Interviewer: The target is a SUKH-4 family immunity protein from Streptomyces niveus: MRSRWDRDIESFVFCLAEFRKLRDAKTEDSDNETLIHSFRTAVSAFDPTPLADEDSDWNLMLDEIIDGLW

The starting binder is a nanobody: QVQLQESGGGLVQAGGSLRLSCAASGNISSFALMGWYRQAPGKEREFVAAIFRGGSTYYADSVKGRFTISRDNAKNTVYLQMNSLKPEDTAVYYCASGLGDYWGQGTQVTVSS

Modelled complex:
């Protein structure tokens, strides 16, 4: 039987893998908005909870990518 | 460049406690997500816990309720408080950046029965 606890770690691992894909695809010529949209779409389809709060740590990390910190 | 240095490992009896520290230096964006991993002899490295700069935490099922990850952003240091230790917790513990680009050298934790 799966608990919410098991779901939280599963979602974390999924988000991490998707974030790595986003970072690896980012170049000086990349369309960051498209890359971020792809990340949000994939994560939300798997589990919308990590991105639901605009101030969540995942959303803050996405903002850092837009600002060029990653 | 980023440098990570673990400390606090040692030998402890089952039921005991240890606190690990990971001092980090370098590019501050690399510390947005920090984590602890462990590797026992003959086994693959496994996730233990992670913490974001904003304080959100995640734990492997095997350590939930016994281990607590925390961080001091002013010192760029991450901690792992390990309570109710079991022989199964015996491993080399590694501090890592959350994306896995940077790793410490590891600190040995040995839990005797």
């Amino acid at each position: 039987m799966r608990s919410r606890w098991d779901r939280d770690i599963e979602s974390f691992v999924f988000c991490l893998a998707e974030f790595r894909k986003l970072r690896d695809a980012k170049t000086e010529d990349s369309d960051n908005e498209t890359l971020i949209h792809s990340f949000r779409t994939a994560v939300s389809a798997f589990d919308p909870t990590p991105l639901a709060d605009e101030d969540s740590d995942w959303n803050l990390m996405l903002d850092e990518i837009i600002d060029g910190l990653w | 460049q980023v440098q990570l240095q673990e400390s606090g490992g040692g030998l402890v009896q089952a039921g005991g406690s240890l606190r690990l520290s990971c001092a980090a230096s370098g590019n501050i964006s690399s510390f947005a997500l920090m984590g602890w991993y462990r590797q026992a002899p003959g086994k693959e490295r496994e996730f233990v816990a992670a913490i974001f700069r904003g304080g959100s935490t995640y734990y492997a099922d095997s350590v939930k309720g016994r281990f607590t990850i925390s961080r001091d952003n002013a010192k760029n240091t991450v901690y792992l408080q390990m309570n109710s230790l079991k022989p199964e917790d015996t491993a080399v513990y590694y501090c890592a950046s959350g994306l896995g680009d940077y790793w410490g050298q590891g600190t040995q934790v040995t839990v005797s029965s």

How does it sit?

Designer: All structures and outcomes here are computed predictions, untested by experiment. Numbering is sequential along each chain, not an antibody scheme.

The nanobody covers a mostly helical surface. Its Leu33, Phe47, Ala50, Phe52 and Tyr58 gather around target Phe12. In CDR2, the second binding loop, Gly54 and Ser56 hydrogen-bond to target Asp57, and Arg53 pairs with target Glu64. In CDR3, Leu99 lies against target Phe19, Arg23 and Trp70, while Asp101 forms a salt bridge with that arginine.

Interviewer: What does A32D do?

Designer: Ala32, in CDR1, rests against target Trp70. Predicted binding is about the same, so the starting design stays the running best. The aspartate touches target Met61 and hydrogen-bonds to Trp70, but repulsion from nearby Glu64 may cancel the benefit.

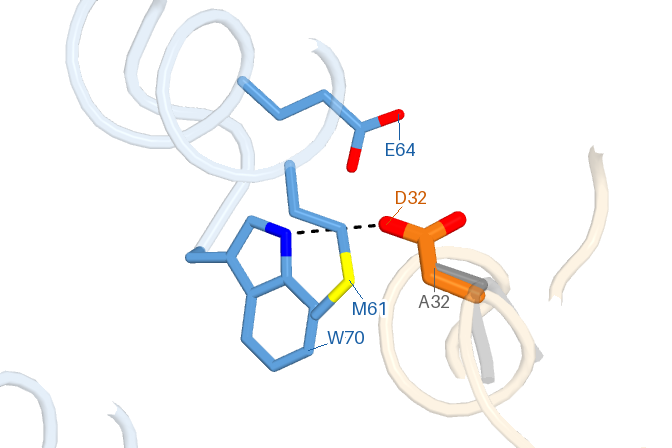
A32D beside target Met61, Glu64 and Trp70, with the old side chain gray, the new one orange and target residues blue. Only one of the repeated predictions is pictured each time, with dashes for its possible hydrogen bonds; the text goes by what most predictions agree on, which may be fewer bonds.

Interviewer: And Y58M?

Designer: Tyr58, in CDR2, leans on target Phe12. The change is predicted to improve binding and joins the running best. Methionine reaches target Asp8 and Ile9 as well as Phe12, perhaps because a flexible chain follows the helix better than a rigid ring. CDR3 also gains contacts with target Leu16, Arg20 and Arg23.

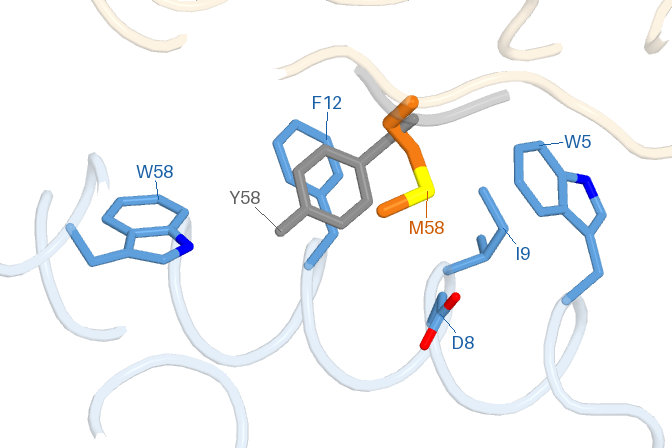
Y58M with target Asp8, Ile9 and Phe12.

Interviewer: What about L33N/G100D?

Designer: Leu33 in CDR1 contacts target Phe12, and Gly100 in CDR3 only grazes target Arg20. This mutant is predicted to impair binding severely. No reliable bound arrangement emerges. A polar amide may suit the greasy Phe12 patch poorly, but either change could be responsible.

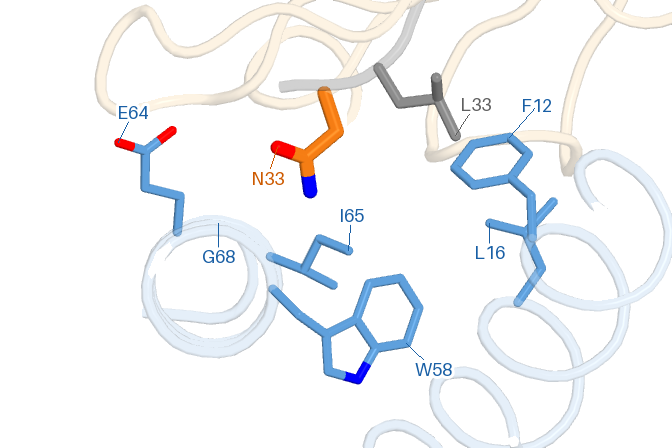
L33N near target Phe12, Leu16 and Trp58.

Interviewer: How does F52Y/G100P fare?

Designer: Binder Phe52 nestles among target Phe12, Asp57, Trp58 and Met61, while Gly100 brushes Arg20. The pair is predicted to impair binding. Tyrosine hydrogen-bonds to target Glu64 and meets Leu60 but leaves Phe12 and Trp58, and proline adds no contact. Backbone hydrogen bonds to target Trp5, Arg23 and Asp57 disappear, suggesting a wider disturbance of the fit.

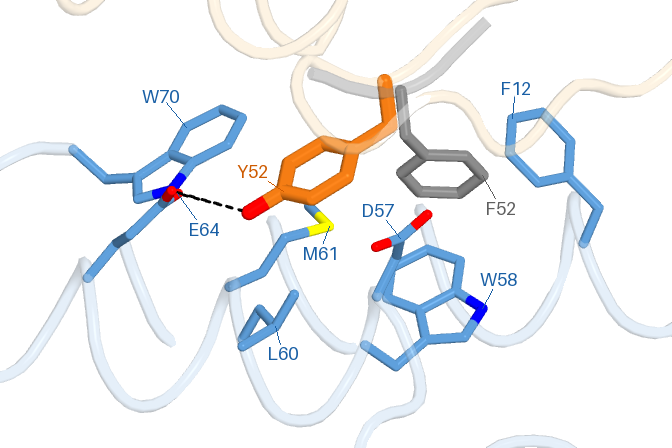
F52Y among target Phe12, Asp57, Trp58, Met61 and Glu64.

Interviewer: What happens with A32Y?

Designer: In the running best, Ala32 touches target Met61 and Trp70. Tyrosine here is predicted to impair binding. It keeps only Trp70, while binder Leu99 loses that same tryptophan and binder Gly98 loses its hydrogen bond to target Arg23. In this setting, the ring may unsettle CDR3.

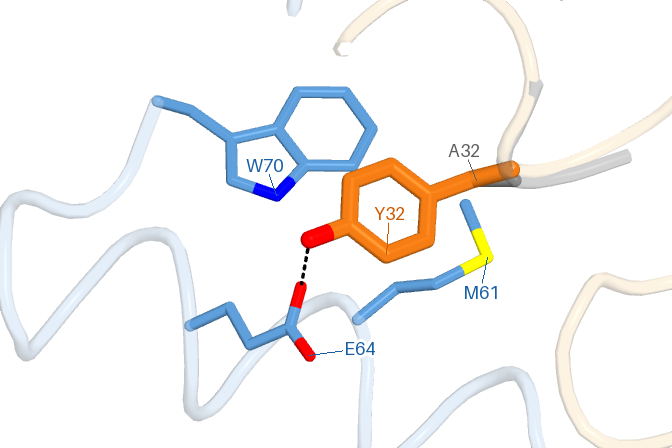
A32Y beside target Met61, Glu64 and Trp70.

Interviewer: And Y59H/D101L?

Designer: Tyr59 in CDR2 meets target Trp5 through packing and a backbone hydrogen bond. Binder Asp101 forms salt bridges with target Arg20 and Arg23. Together the changes are predicted to impair binding greatly, leaving no trustworthy model of the complex. Leucine cannot pair with those arginines, though its effect cannot be separated from the histidine's.

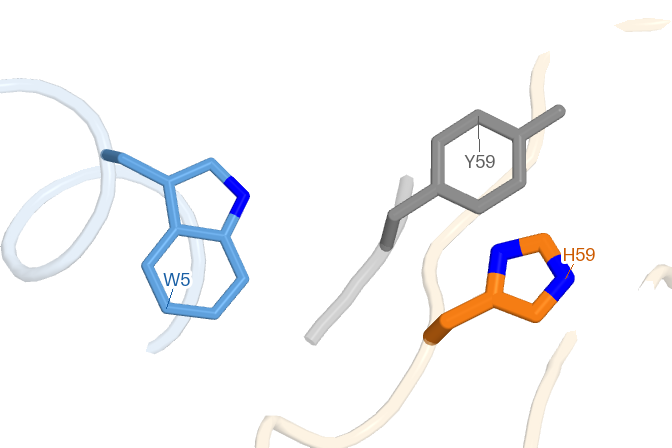
Y59H next to target Trp5.

Interviewer: What comes of S29W/R53N?

Designer: Ser29 in CDR1 skims target Leu69 and Trp70, and binder Arg53 pairs with target Glu64. The mutant is predicted to impair binding. Tryptophan spreads across target Phe19, Arg23, Lys26, Ile65 and Trp70, but asparagine finds no lasting partner, and binder Leu99 loses Trp70. The losses, including the salt bridge, may outweigh the added packing.

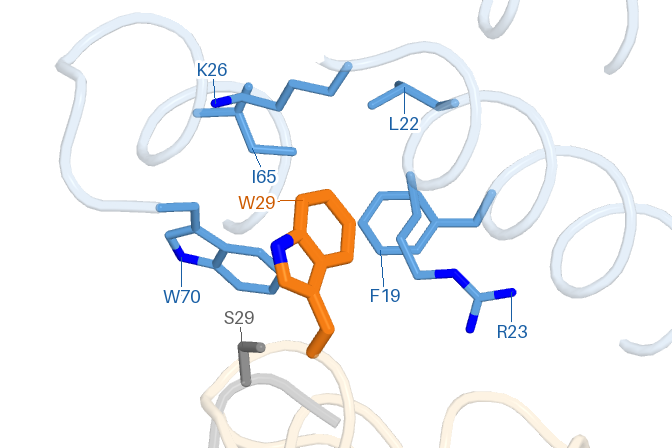
S29W near target Phe19, Arg23, Lys26, Ile65 and Trp70, with the old binder laid onto the new pose.

Interviewer: What about G98P/G100F?

Designer: Both glycines are in CDR3, where the Gly98 backbone bonds to target Arg23 and Gly100 hardly reaches Arg20. Replacing them is predicted to improve binding, and both changes are carried forward with Y58M.

Pro98 sits against target Leu16 and makes a backbone hydrogen bond to Arg20, while Phe100 covers target Arg23 and Trp70. Between them, Leu99 now reaches target Trp58 and Met61, and its backbone bond moves from Arg20 to Arg23. Proline may stiffen the loop while phenylalanine adds buried surface, but neither is assessed alone.

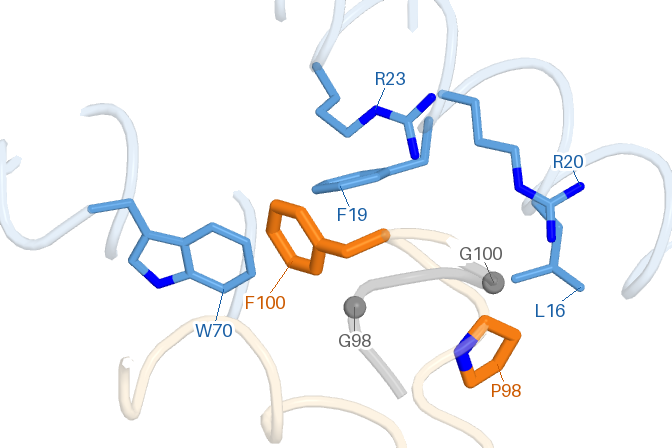
G98P/G100F with target Leu16, Arg20, Arg23 and Trp70, the old binder overlaid on the new pose.

Interviewer: How does F52Y/L99M/D101S compare?

Designer: Binder Phe52 now contacts target Asp57, Trp58 and Met61, Leu99 lies among target Leu16, Phe19, Trp58 and Met61, and Asp101 bridges both target arginines. Predicted binding is essentially unchanged, so the running best stands. Tyrosine hydrogen-bonds to target Trp58, methionine fills much of leucine's site, and serine bonds to target Arg23. These contacts, with new ones from binder Phe100, may offset the lost salt bridges.

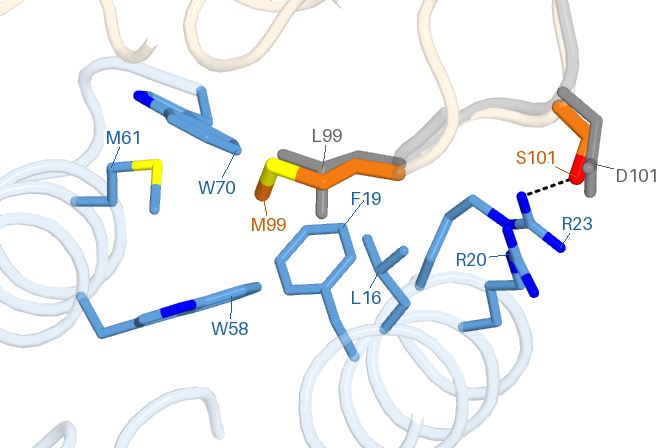
L99M/D101S with target Phe19, Arg20, Arg23, Trp58 and Met61.

Interviewer: And A32Y/G54R?

Designer: Binder Ala32 still touches target Met61 and Trp70, and the Gly54 backbone bonds to target Asp57. This combination is predicted to improve binding and becomes the running best.

Tyr32 hydrogen-bonds to the backbone of target Asp57 and Met61, lying against both and Trp70. Arg54 forms a salt bridge with target Asp57, bonds to the Asp55 backbone and touches Leu60, a plausible match for this acidic stretch. Since A32Y alone was unfavorable earlier, its value probably depends on Arg54 or the remodelled CDR3, unless the arginine simply outweighs it.

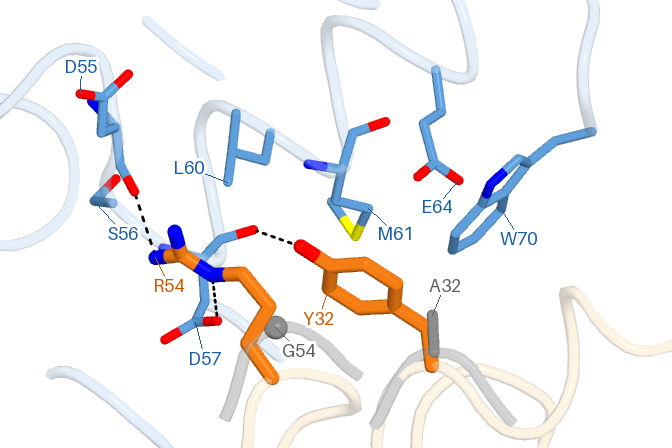
A32Y/G54R with target Asp55, Asp57, Leu60, Met61 and Trp70.

Interviewer: What does L99K do?

Designer: Binder Leu99 is surrounded by target Leu16, Phe19, Trp58, Met61 and Trp70. This single change is predicted to impair binding sharply. The nanobody can no longer be placed with confidence, probably because burying a charge in that hydrophobic pocket is costly.

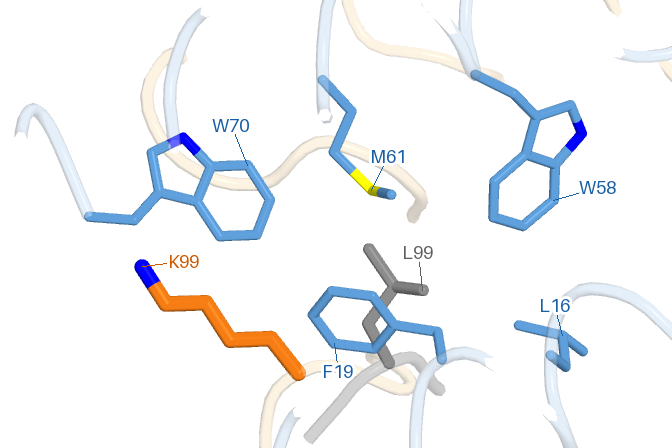
L99K among target Leu16, Phe19, Trp58, Met61 and Trp70, with the mutant laid onto the earlier design's pose.

Interviewer: And L99G/F100L?

Designer: Binder Leu99 fills that pocket, with Phe100 alongside on target Phe19, Arg23 and Trp70. These changes are predicted to impair binding heavily. Glycine makes only glancing contacts, Leu100 retains just target Arg23, and binder Asp101 loses its salt bridge to that arginine. An emptied pocket is a likely contributor.

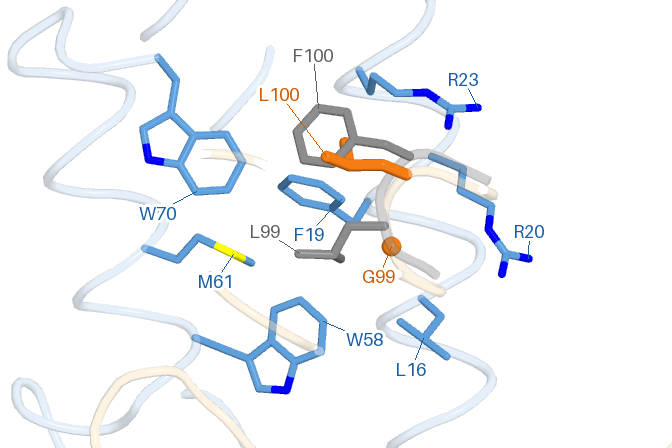
L99G/F100L with target Leu16, Phe19, Arg23 and Trp70.

Interviewer: What happens with F52I/D101W?

Designer: Binder Phe52 rests on target Asp57 and Trp58, and Asp101 pairs with target Arg20 and Arg23. The mutant is predicted to impair binding by a wide margin. With no dependable structure, contacts cannot explain it, though losing either the ring at 52 or the charge at 101 could matter.

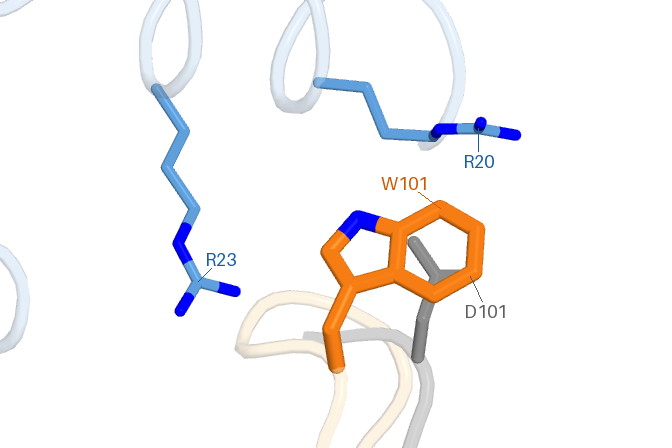
D101W beside target Arg20 and Arg23.

Interviewer: How about S29E/T57P/D101E?

Designer: Binder Ser29 now touches target Trp70, Thr57 in CDR2 has no stable contact, and Asp101 holds the two target arginines. The trio is predicted to improve binding and enters the running best. Glu29 and Glu101 keep the same partners, and Pro57 gains none, so the contacts don't explain the gain.

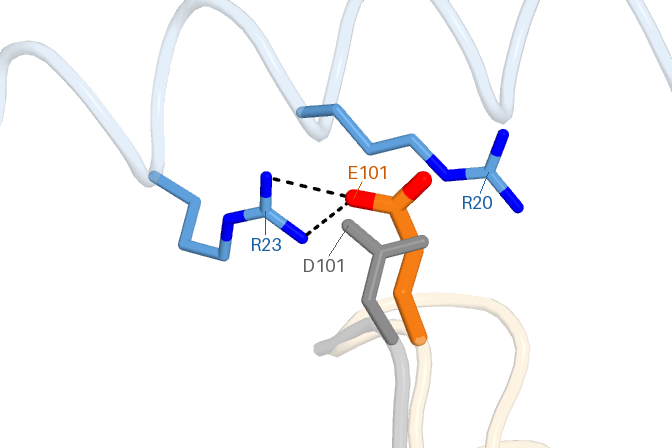
D101E beside target Arg20 and Arg23.

Interviewer: What about F52I alone?

Designer: Binder Phe52 still lies against target Asp57 and Trp58. Isoleucine is predicted to impair binding severely. It keeps Asp57 but loses Trp58. Binder Tyr32 also stops packing against Asp57, and binder Arg54 loses its bond to target Asp55. The shorter, branched side chain seems unable to span the site or support its neighbors.

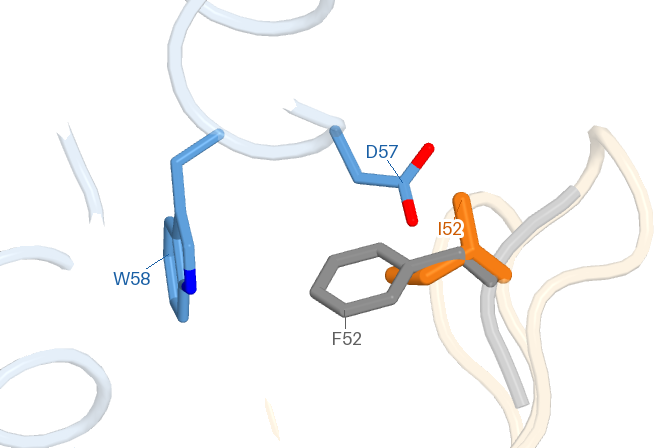
F52I with target Asp57 and Trp58.

Interviewer: And Y32F/F52M?

Designer: Binder Tyr32 bonds to the backbone of target Asp57 and Met61, while Phe52 contacts target Asp57 and Trp58. This pair is predicted to impair binding. Methionine keeps both partners, and Phe32 keeps its packing and adds target Leu60, but it has no hydroxyl for hydrogen bonding. That loss is a plausible cause, although methionine may contribute.

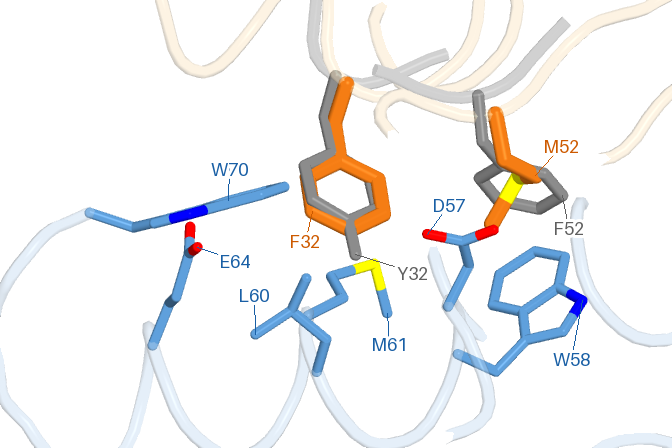
Y32F/F52M with target Asp57, Trp58, Leu60, Met61 and Trp70.

Interviewer: Which design is best overall?

Designer: The one carrying S29E/A32Y/G54R/T57P/Y58M/G98P/G100F/D101E: QVQLQESGGGLVQAGGSLRLSCAASGNIESFYLMGWYRQAPGKEREFVAAIFRRGSPMYADSVKGRFTISRDNAKNTVYLQMNSLKPEDTAVYYCASPLFEYWGQGTQVTVSS

It is predicted to bind far better than the starting design, with a confidently modelled interface.

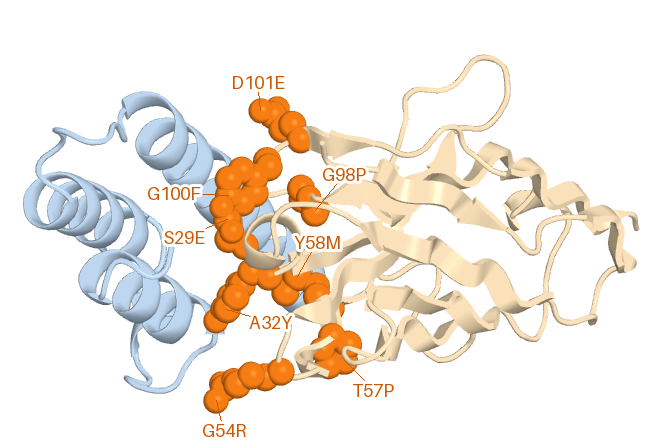
The whole final complex, with the target pale blue, the binder pale orange and side chains that differ from the start as orange spheres.

Interviewer: What does this target want from a binder?

Designer: The predictions favor a hydrophobic core with complementary charges around it. Binder position 99 needs a nonpolar side chain, leucine or perhaps methionine, for the pocket of target Leu16, Phe19, Trp58 and Met61, with Pro98 and Phe100 flanking it. Binder Leu33, Phe47, Ala50 and Met58 cover target Phe12. An aromatic ring at binder 52 is favored for reaching target Trp58, and tyrosine at 32 suits a setting where it can bond to the target backbone.

Around that core, the preferred design sets binder Arg53 and Arg54 against target Glu64 and Asp57, and an acid at binder 101 against target Arg20 and Arg23, although serine is tolerated there in one combination.

The predictions argue most directly against lysine at binder 99 and isoleucine at 52. Combined changes also suggest avoiding an empty pocket at 99, a polar residue at 33, bulky hydrophobes at 101, and extra packing that comes at the cost of the Arg53 salt bridge.